The target is a DUF4286 domain-containing protein from Cytophagales.

Target sequence: MILYNETVSVDNTVADEWLQWMKEVHIPTVMETGFFLSNQISRLMHEVANDGTTYAVQYTCRSLDDLEEYQREHASEIDSRHDQRYQGKYVVFRSMLEVVAKDVERK

Starting nanobody, numbered sequentially along the chain: DVQLVESGGGLVQAGGSLRLSCAASGFTIESYNMYWGRQAPGKGREWVSGIEGIWGRLAYASSVKGRFTISRDNAKNTLYLQMNNLKPEDTALYYCAKLDGGIGSIKVYWGQGTQVTVSS

A model of the two together, with the target as the first chain:
Amino acid sequence: MILYNETVSVDNTVADEWLQWMKEVHIPTVMETGFFLSNQISRLMHEVANDGTTYAVQYTCRSLDDLEEYQREHASEIDSRHDQRYQGKYVVFRSMLEVVAKDVERK
Amino acid sequence: DVQLVESGGGLVQAGGSLRLSCAASGFTIESYNMYWGRQAPGKGREWVSGIEGIWGRLAYASSVKGRFTISRDNAKNTLYLQMNNLKPEDTALYYCAKLDGGIGSIKVYWGQGTQVTVSS
Repeated sequence: MILYNETVSVDNTVADEWLQWMKEVHIPTVMETGFFLSNQISRLMHEVANDGTTYAVQYTCRSLDDLEEYQREHASEIDSRHDQRYQGKYVVFRSMLEVVAKDVERK
Repeated sequence: DVQLVESGGGLVQAGGSLRLSCAASGFTIESYNMYWGRQAPGKGREWVSGIEGIWGRLAYASSVKGRFTISRDNAKNTLYLQMNNLKPEDTALYYCAKLDGGIGSIKVYWGQGTQVTVSS
């Protein structure tokens, strides 16, 4: 299982609007491709720099093969829509992590 | 220490070409997102082109697509920008950038830049 992580630093002038668009449009669009099992978006609570607000946008994928197919089939168009809307107002760092252990909350 | 040193700028006539270089030290450029940006006098910074480290995907701003080509030479640890069919509006300070980060962090390292001036 692969964790696909996008760390996004968003210009403070658009961060609230960006977050809303991410939750309502972008993340649902990514999920509708069918390549991801779950998602989570988290905000960095203690910013080191004051030029933006930092979020971690994370998706769980079954395998690296599935993530590579998402990259070939969908990522360019989906990322282009985000860039068309926010070009010059964000930076993104992408990483892939292998999930080596996971516990779930029990109720 | 991360260092980025740009070179290859200069004065060129419209329609001409330049090749910019960004020599990197303190890290291996193959593993990171690398960008070219530019800043014209009295204007904000503009993203120009990038190589995405994970997938090696190339991207270009619409204003330069078809005219500029980003590349890298991993053996020389150097990023390039080939600029063709230059226009007066391409006049700017050109800088390269390295993006570093983790799940909860992001940091951008910039070079000092190299001046490109396109005369009509």

Every verdict on binding here was computed from a predicted structure, and nothing was measured.

## Round 1: Trp55Tyr, Arg57Met, Gly102Ala

In the binder's CDR2, Trp55 lay against target Leu67, Glu68, Gln71 and Met96, while Arg57 hydrogen-bonded to target Gln71, touched Ala75 and formed a salt bridge with Asp79. In CDR3, the Gly102 backbone hydrogen-bonded to target Thr7.

Predicted affinity was lower, so the starting design remained the template. The variant could not be placed reliably, but methionine cannot replace a salt bridge and tyrosine covers less surface than tryptophan, and either may have mattered.

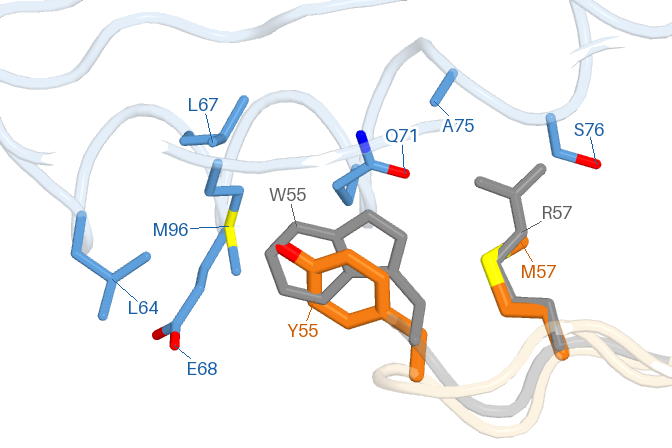
Arg57Met and Trp55Tyr overlaid on the template pose, with old side chains gray, new ones orange, and target residues including Leu67, Gln71 and Met96 blue. Only one of the repeated predictions is pictured each time, with dashes for its possible hydrogen bonds; the discussion ignores those that don't recur across predictions.

## Round 2: Glu52Asp, Leu99Phe, Gly101Leu

Binder Glu52 formed a salt bridge with target Arg94. Leu99 rested on the target strand at Val91, Val92 and Phe93, and Gly101 grazed that same Phe93.

The set was predicted to impair binding and was dropped. No dependable pose emerged, though two larger CDR3 side chains might have crowded the strand.

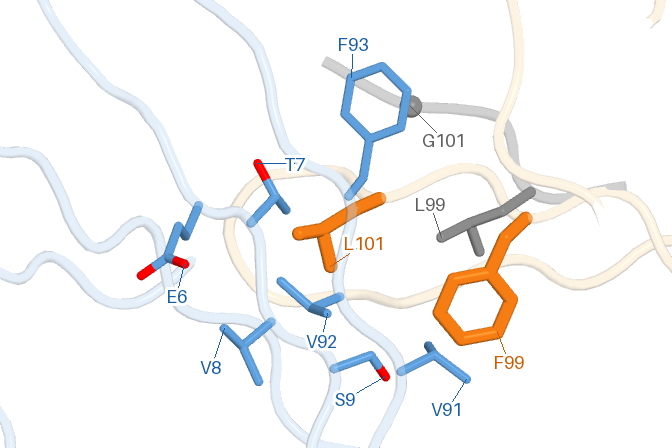
Leu99Phe and Gly101Leu overlaid on the template pose near target Thr7, Val91, Val92 and Phe93.

## Round 3: Ile54Leu, Ser105Leu, Val108Leu

Ile54 in CDR2 touched target Met96. In CDR3, Ser105 only brushed target Thr7, and Val108 had no consistent partner.

Predicted affinity was higher, and all three substitutions entered the template. Leu54 now lay along target Arg94, Ser95 and Met96, whereas Leu105 and Leu108 merely skimmed the surface. Binder Trp55 gained packing and a hydrogen bond with target Tyr4, while Glu52 lost its packing against target Arg94. Leucine branches farther from the backbone than isoleucine and may have seated CDR2 better, but it was not tested alone.

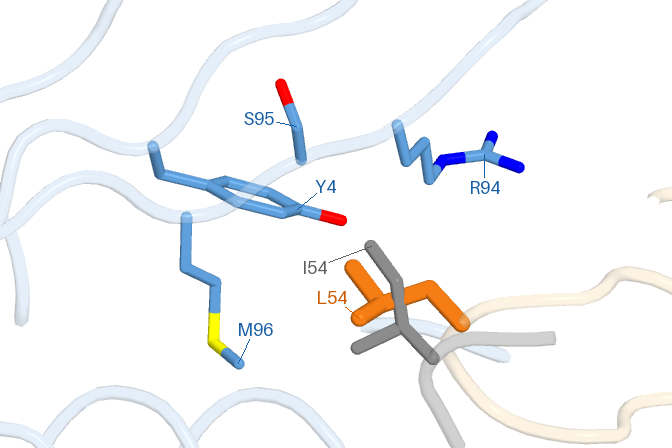
Ile54Leu with target Tyr4, Arg94, Ser95 and Met96.

## Round 4: Asn33Ser, Trp55Met, Ile103Met

Asn33 in CDR1 hydrogen-bonded to the backbone of target Val92. Trp55 sat among target Tyr4, Leu67, Glu68, Gln71 and Met96. Ile103 touched target Leu97 and bonded through its backbone to Thr7.

This variant had far lower predicted affinity and was discarded. Its pose was uncertain. Plausibly, methionine could replace neither the broad indole ring at position 55 nor its hydrogen bond, and serine was too short to reach the strand.

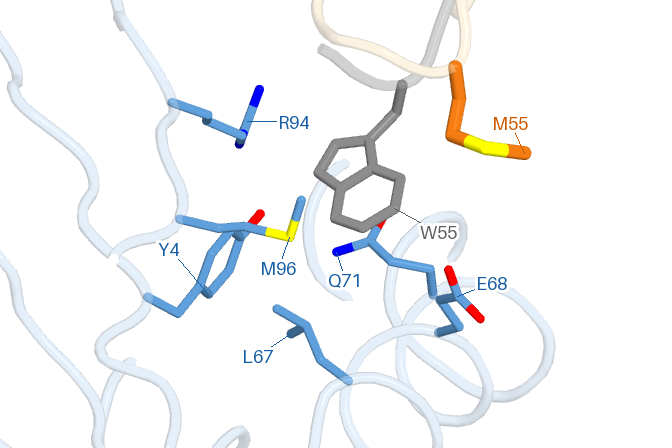
Trp55Met overlaid on the template pose among target Tyr4, Leu67, Gln71 and Met96.

## Round 5: Asn33Leu, Ile106Val

Binder Asn33 held its hydrogen bond to target Val92, and Ile106 in CDR3 spanned target Thr7, Ser9, Val91 and Phe93.

The pair was predicted to impair binding severely, leaving the template unchanged. There was no trustworthy pose to inspect. Leucine may have left a target backbone group without a polar partner, although the smaller valine could also have contributed.

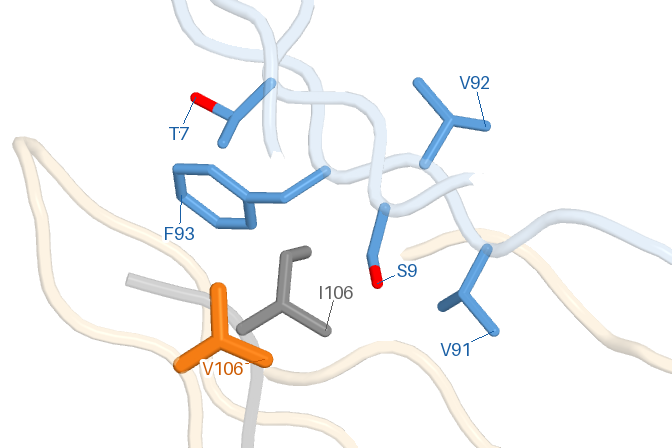
Ile106Val overlaid on the template pose beside target Thr7, Ser9, Val91 and Phe93.

## Round 6: Gly101Ala, Ile106Ala

Gly101 just reached target Phe93, while Ile106 covered target Thr7, Ser9, Val91 and Phe93.

Predicted affinity came out lower, and neither substitution was kept. Ala101 met target Phe93 and binder Leu108 settled on target Val91, but Ala106 made only glancing contacts. Binder Arg57 also came near the like-charged target Arg94. In this setting, the new packing apparently did not offset those costs.

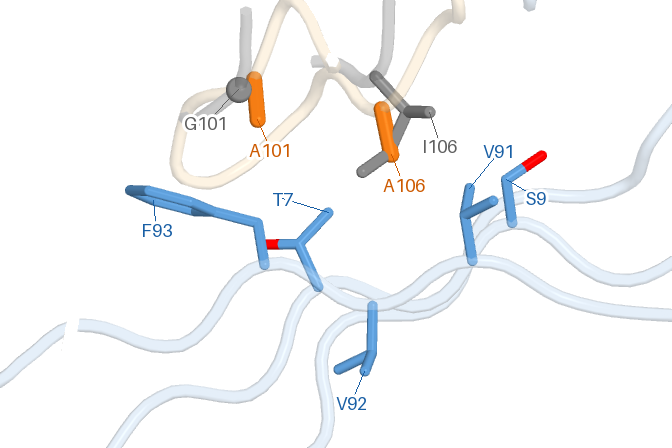
Ile106Ala and Gly101Ala with target Thr7, Ser9, Val91 and Phe93.

## Round 7: Glu52Asp, Gly101Met, Gly102Tyr

Glu52 and Gly101 lightly touched target Arg94 and Phe93, respectively. Gly102 made its backbone hydrogen bond to target Thr7.

Together these were predicted to impair binding, so the template stood. Asp52 paired with target Arg94 and Met101 leaned on Phe93, but Tyr102 found no stable partner, and both binder residues 102 and 103 lost their backbone bonds to target Thr7. Glycine may permit a loop shape that bulky residues disturb.

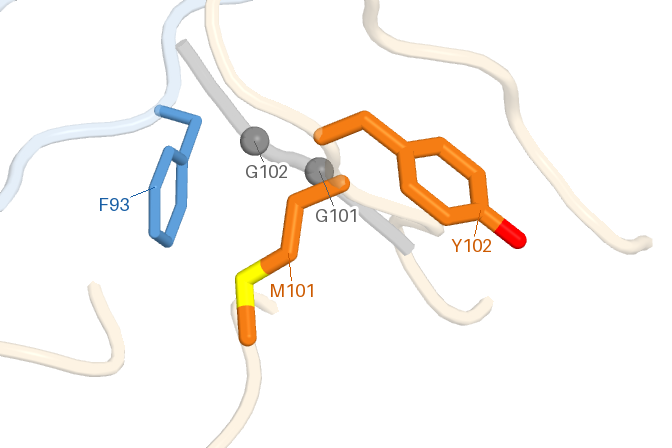
Gly102Tyr and Gly101Met with target Phe93.

## Round 8: Gly53Arg, Ile106Ala

Gly53 in CDR2 had no lasting contact, and Ile106 still lay across target Thr7, Ser9, Val91 and Phe93.

The pair was predicted to improve binding and was carried forward. Arg53 lay against target Phe93 and hydrogen-bonded to the Arg94 backbone, a job suited to a long side chain with a polar tip. Ala106 retained contact with target Thr7, and Leu108 gained target Val91. Since Ile106Ala also appeared in round 6, arginine is the likelier source of the gain, though it was not isolated.

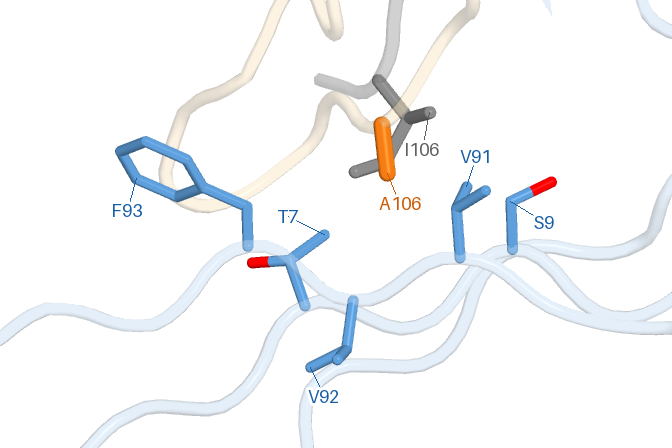
Ile106Ala with target Thr7, Ser9, Val91, Val92 and Phe93.

## Round 9: Arg53Gly, Ala106Pro, Lys107Arg

Arg53 engaged target Phe93 and Arg94, Ala106 touched target Thr7, and Lys107 grazed target Ala49.

Predicted affinity was much lower, and the set was rejected. Without a reliable pose, the explanation is tentative: glycine removed the side chain that gripped the strand, and proline may have distorted CDR3.

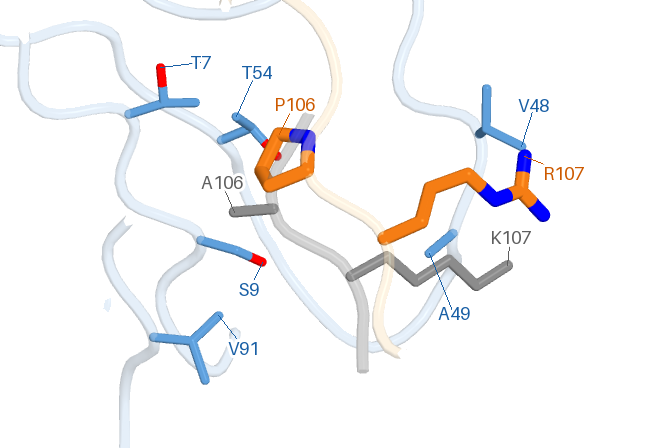
Ala106Pro and Lys107Arg with target Thr7, Ser9, Ala49 and Val91.

## Round 10: Arg53Asp, Gly101Val

Both binder positions bordered target Phe93, Gly101 loosely and Arg53 closely, with the arginine also bonding to the target's Arg94 backbone.

The substitutions were predicted to impair binding sharply and were not retained. The modelled complex was uncertain. Aspartate lacks arginine's reach and hydrogen-bond donors, and valine may have restricted the CDR3 backbone.

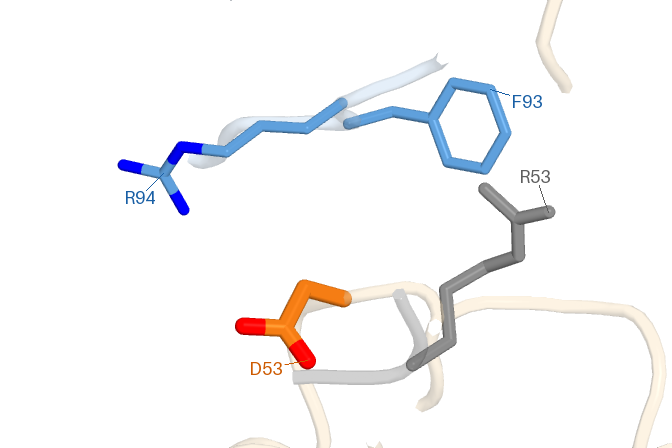
Arg53Asp with target Phe93 and Arg94.

## Round 11: Leu54His, Gly104Tyr, Leu105Ile

Leu54 lay along target Arg94, Ser95 and Met96. Gly104 skimmed target Thr7, Leu44 and Thr54, and Leu105 skimmed target Thr7 and Phe93.

Lower predicted affinity left the template as it was. His54 gained a hydrogen bond to the target's Arg94 backbone but lost Ser95, while both CDR3 replacements stayed peripheral. Binder Trp55 traded its hydrogen bond with target Tyr4 for one with Glu68 and came away from Leu67. Disturbed packing may have outweighed the new polar contacts.

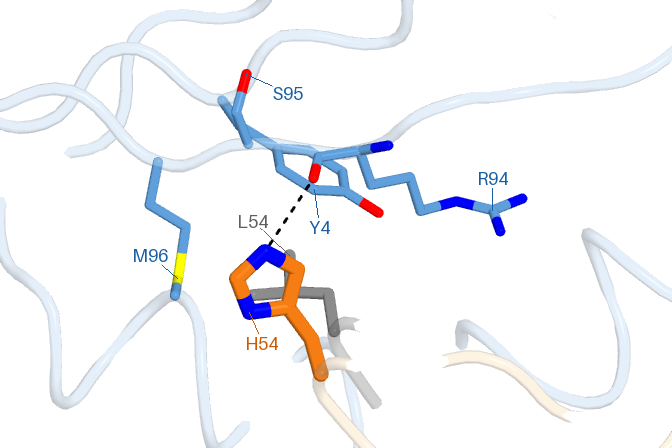
Leu54His with target Tyr4, Arg94, Ser95 and Met96.

## Round 12: Ser31Asp, Asn33Asp, Ala106Ile

In CDR1, Ser31 had no regular partner and Asn33 bonded to the backbone of target Val92. Ala106 touched target Thr7.

Predicted affinity was lower, so none was adopted. Ile106 spread over target Thr7 to Ser9 and Val91 to Phe93, but binder Leu108 lost target Val91, suggesting that the two competed for space. Asp31 stayed clear of the target, Asp33 lost the backbone bond, and Trp55 lost its bond to target Tyr4. Broader packing at one position did not guarantee a better interface.

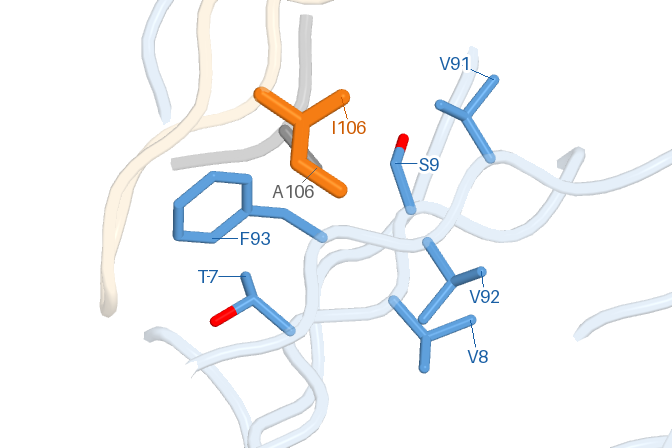
Ala106Ile with target Thr7 to Ser9 and Val91 to Phe93.

## Round 13: Tyr35Trp, Trp55Asn, Gly104Phe

Tyr35 in CDR1 brushed target Val92, as Gly104 did target Thr7, Leu44 and Thr54. Trp55 nestled among target Tyr4, Leu67, Gln71 and Met96, hydrogen-bonding to the tyrosine.

This combination was predicted to impair binding and was set aside. Trp35 reached target Val91, Phe104 reached target Leu44, and Glu52 formed a salt bridge with target Arg94. Asn55, however, offered only a hydrogen bond to target Gln71, while binder Arg57 lost its own bond there and Ile103 left target Asn5. Emptying the largely hydrophobic tryptophan site probably cost more than the additions supplied.

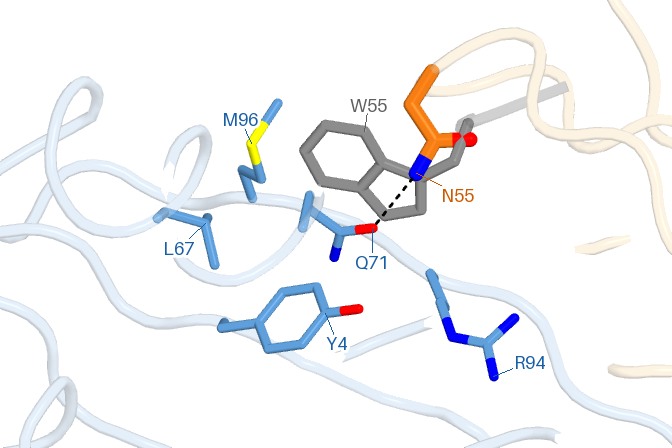
Trp55Asn with target Tyr4, Leu67, Gln71 and Met96.

## Round 14: Arg57Ser, Gly101Ala

Arg57 ran along the target's helical surface, bonding to Gln71, touching Ala75 and Ser76, and pairing with Asp79. Gly101 grazed target Phe93.

Predicted affinity was far lower, and the template stayed. Ser57 scarcely reached target Gln71, and Ile103 lost target Asn5. Ala101 met target Phe93 and Trp55 gained a bond to target Gln71. Gly101Ala had accompanied a smaller loss in round 6, which points toward the missing arginine as the main cause.

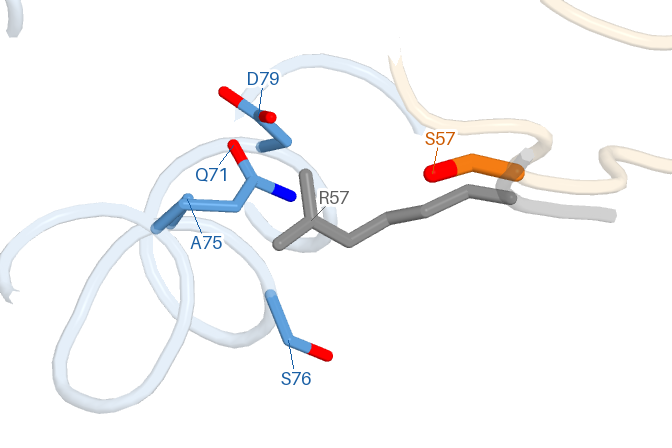
Arg57Ser with target Gln71, Ala75, Ser76 and Asp79.

## Round 15: Glu30Ser, Asn33Asp, Ala59Lys

Glu30 in CDR1 made no persistent contact, Asn33 bonded to the backbone of target Val92, and Ala59 in CDR2 just reached target Asp83.

Higher predicted affinity made this the new template. Lys59 formed a salt bridge with target Asp83, Glu52 formed one with target Arg94, and Ala106 added target Val91. Ser30 stayed unengaged.

There were costs. Asp33 lost the backbone bond, Trp55 lost its bond to target Tyr4, and Leu54 and Ile103 left target Ser95 and Asn5. Like charges also drew close, with Lys59 near target Arg94 and Glu52 near target Asp79. The salt bridges plausibly outweighed all this, but no substitution can be credited alone.

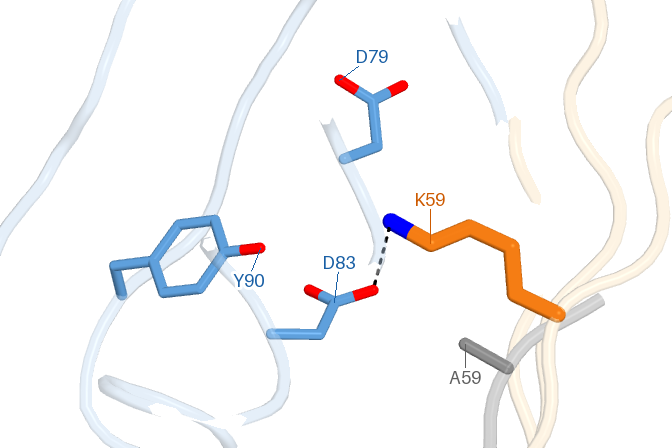
Ala59Lys with target Asp79, Asp83 and Tyr90.

## Round 16: Arg53Ser, Ala106Ser

Arg53 held target Phe93 and the Arg94 backbone, while Ala106 sat against target Thr7 and Val91.

The two serines were predicted to impair binding and were dropped. Ser106 made hydrogen bonds to the target backbone at Thr7 and Val91 to Phe93, and through its own backbone to target Asn50, but Ser53 lost touch with the target. Binder Arg57 lost its bond to target Gln71, and Trp55 shifted from target Tyr4 to Glu68. The new bonds, which must compete with water, probably did not repay the loss of Arg53.

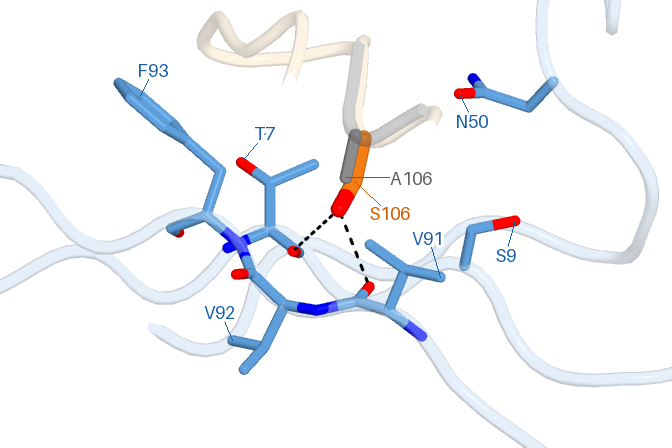
Ala106Ser with target Thr7, Asn50, Val91, Val92 and Phe93.

## Round 17: Arg57Gln, Lys59His, Leu108Tyr

Arg57 and Lys59 formed salt bridges with target Asp79 and Asp83, though both lay near the positive target Arg94. Leu108 rested on target Val91.

The result was far lower predicted affinity, and the template was retained. No pose was convincing. Glutamine is neutral and histidine mostly so, making lost charge pairing a likely reason, with tyrosine's bulk another possibility.

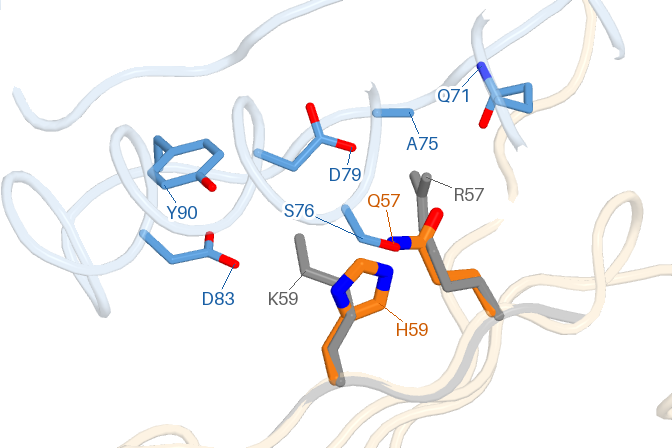
Arg57Gln and Lys59His overlaid on the template pose near target Gln71, Asp79 and Asp83.

## Round 18: Asp33Phe, Gly104Thr

Asp33 lightly touched target Val92, and Gly104 skimmed target Thr7, Leu44 and Thr54.

Predicted affinity was lower, so neither was kept. Phe33 met target Phe93, while Thr104 touched target Leu44 and made a backbone bond to Asn50. Despite further packing gains elsewhere, binder Arg53 lost its hold on target Phe93 and Arg94. The new aromatic ring may have displaced it.

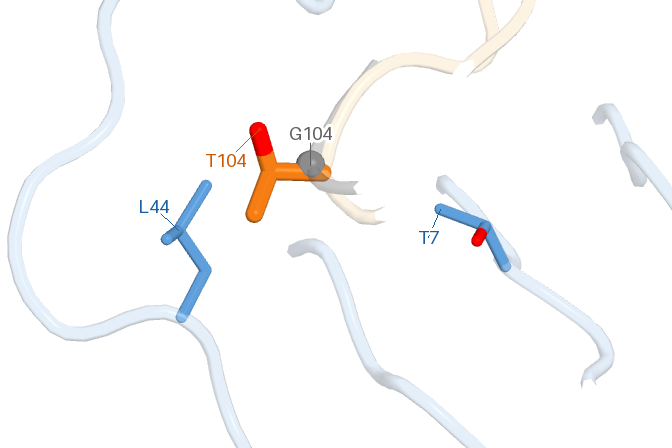
Gly104Thr with target Thr7 and Leu44.

## The resulting design

The best design was the round 15 template, with far higher predicted affinity than the start and an interface modelled with moderate confidence. It carried Glu30Ser, Asn33Asp, Gly53Arg, Ile54Leu, Ala59Lys, Ser105Leu, Ile106Ala and Val108Leu.

Final sequence: DVQLVESGGGLVQAGGSLRLSCAASGFTISSYDMYWGRQAPGKGREWVSGIERLWGRLKYASSVKGRFTISRDNAKNTLYLQMNNLKPEDTALYYCAKLDGGIGLAKLYWGQGTQVTVSS

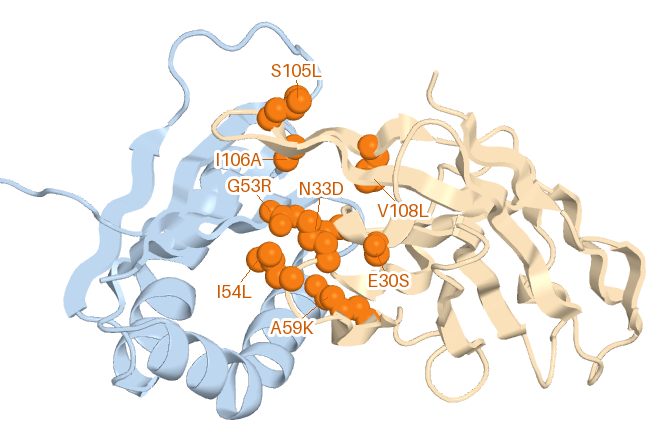
The whole final complex, with the target pale blue, the binder pale orange and side chains that differ from the start as orange spheres.

## What this target wants

Because substitutions always came in groups, preferences at single positions are inferences. The predictions favored an interface carried largely by CDR2. Long, positive side chains at binder positions 57 and 59 matched target Asp79 and Asp83, while Glu52 paired with target Arg94. Arginine at 53 reached target Phe93 and the adjoining backbone. Leucine at 54 and tryptophan at 55 covered target Met96, with the indole extending to Tyr4, Leu67 and Gln71. Framework Trp47, never varied, added contact with target Gln87.

In CDR3, the predictions favored keeping glycines at 101, 102 and 104, along with the backbone bonds from 102 and 103 to target Thr7. Leu99 and Leu108 supplied aliphatic packing against target Phe93 and Val91, and alanine sufficed at 106 when Arg53 was present.

They disfavored shortening or neutralizing the basic CDR2 residues, shrinking Trp55, adding bulk at the CDR3 glycines, and placing large hydrophobic residues at binder position 33. Extra contacts elsewhere did not raise predicted affinity when Arg53, Trp55 or Arg57 was replaced or pushed off the target.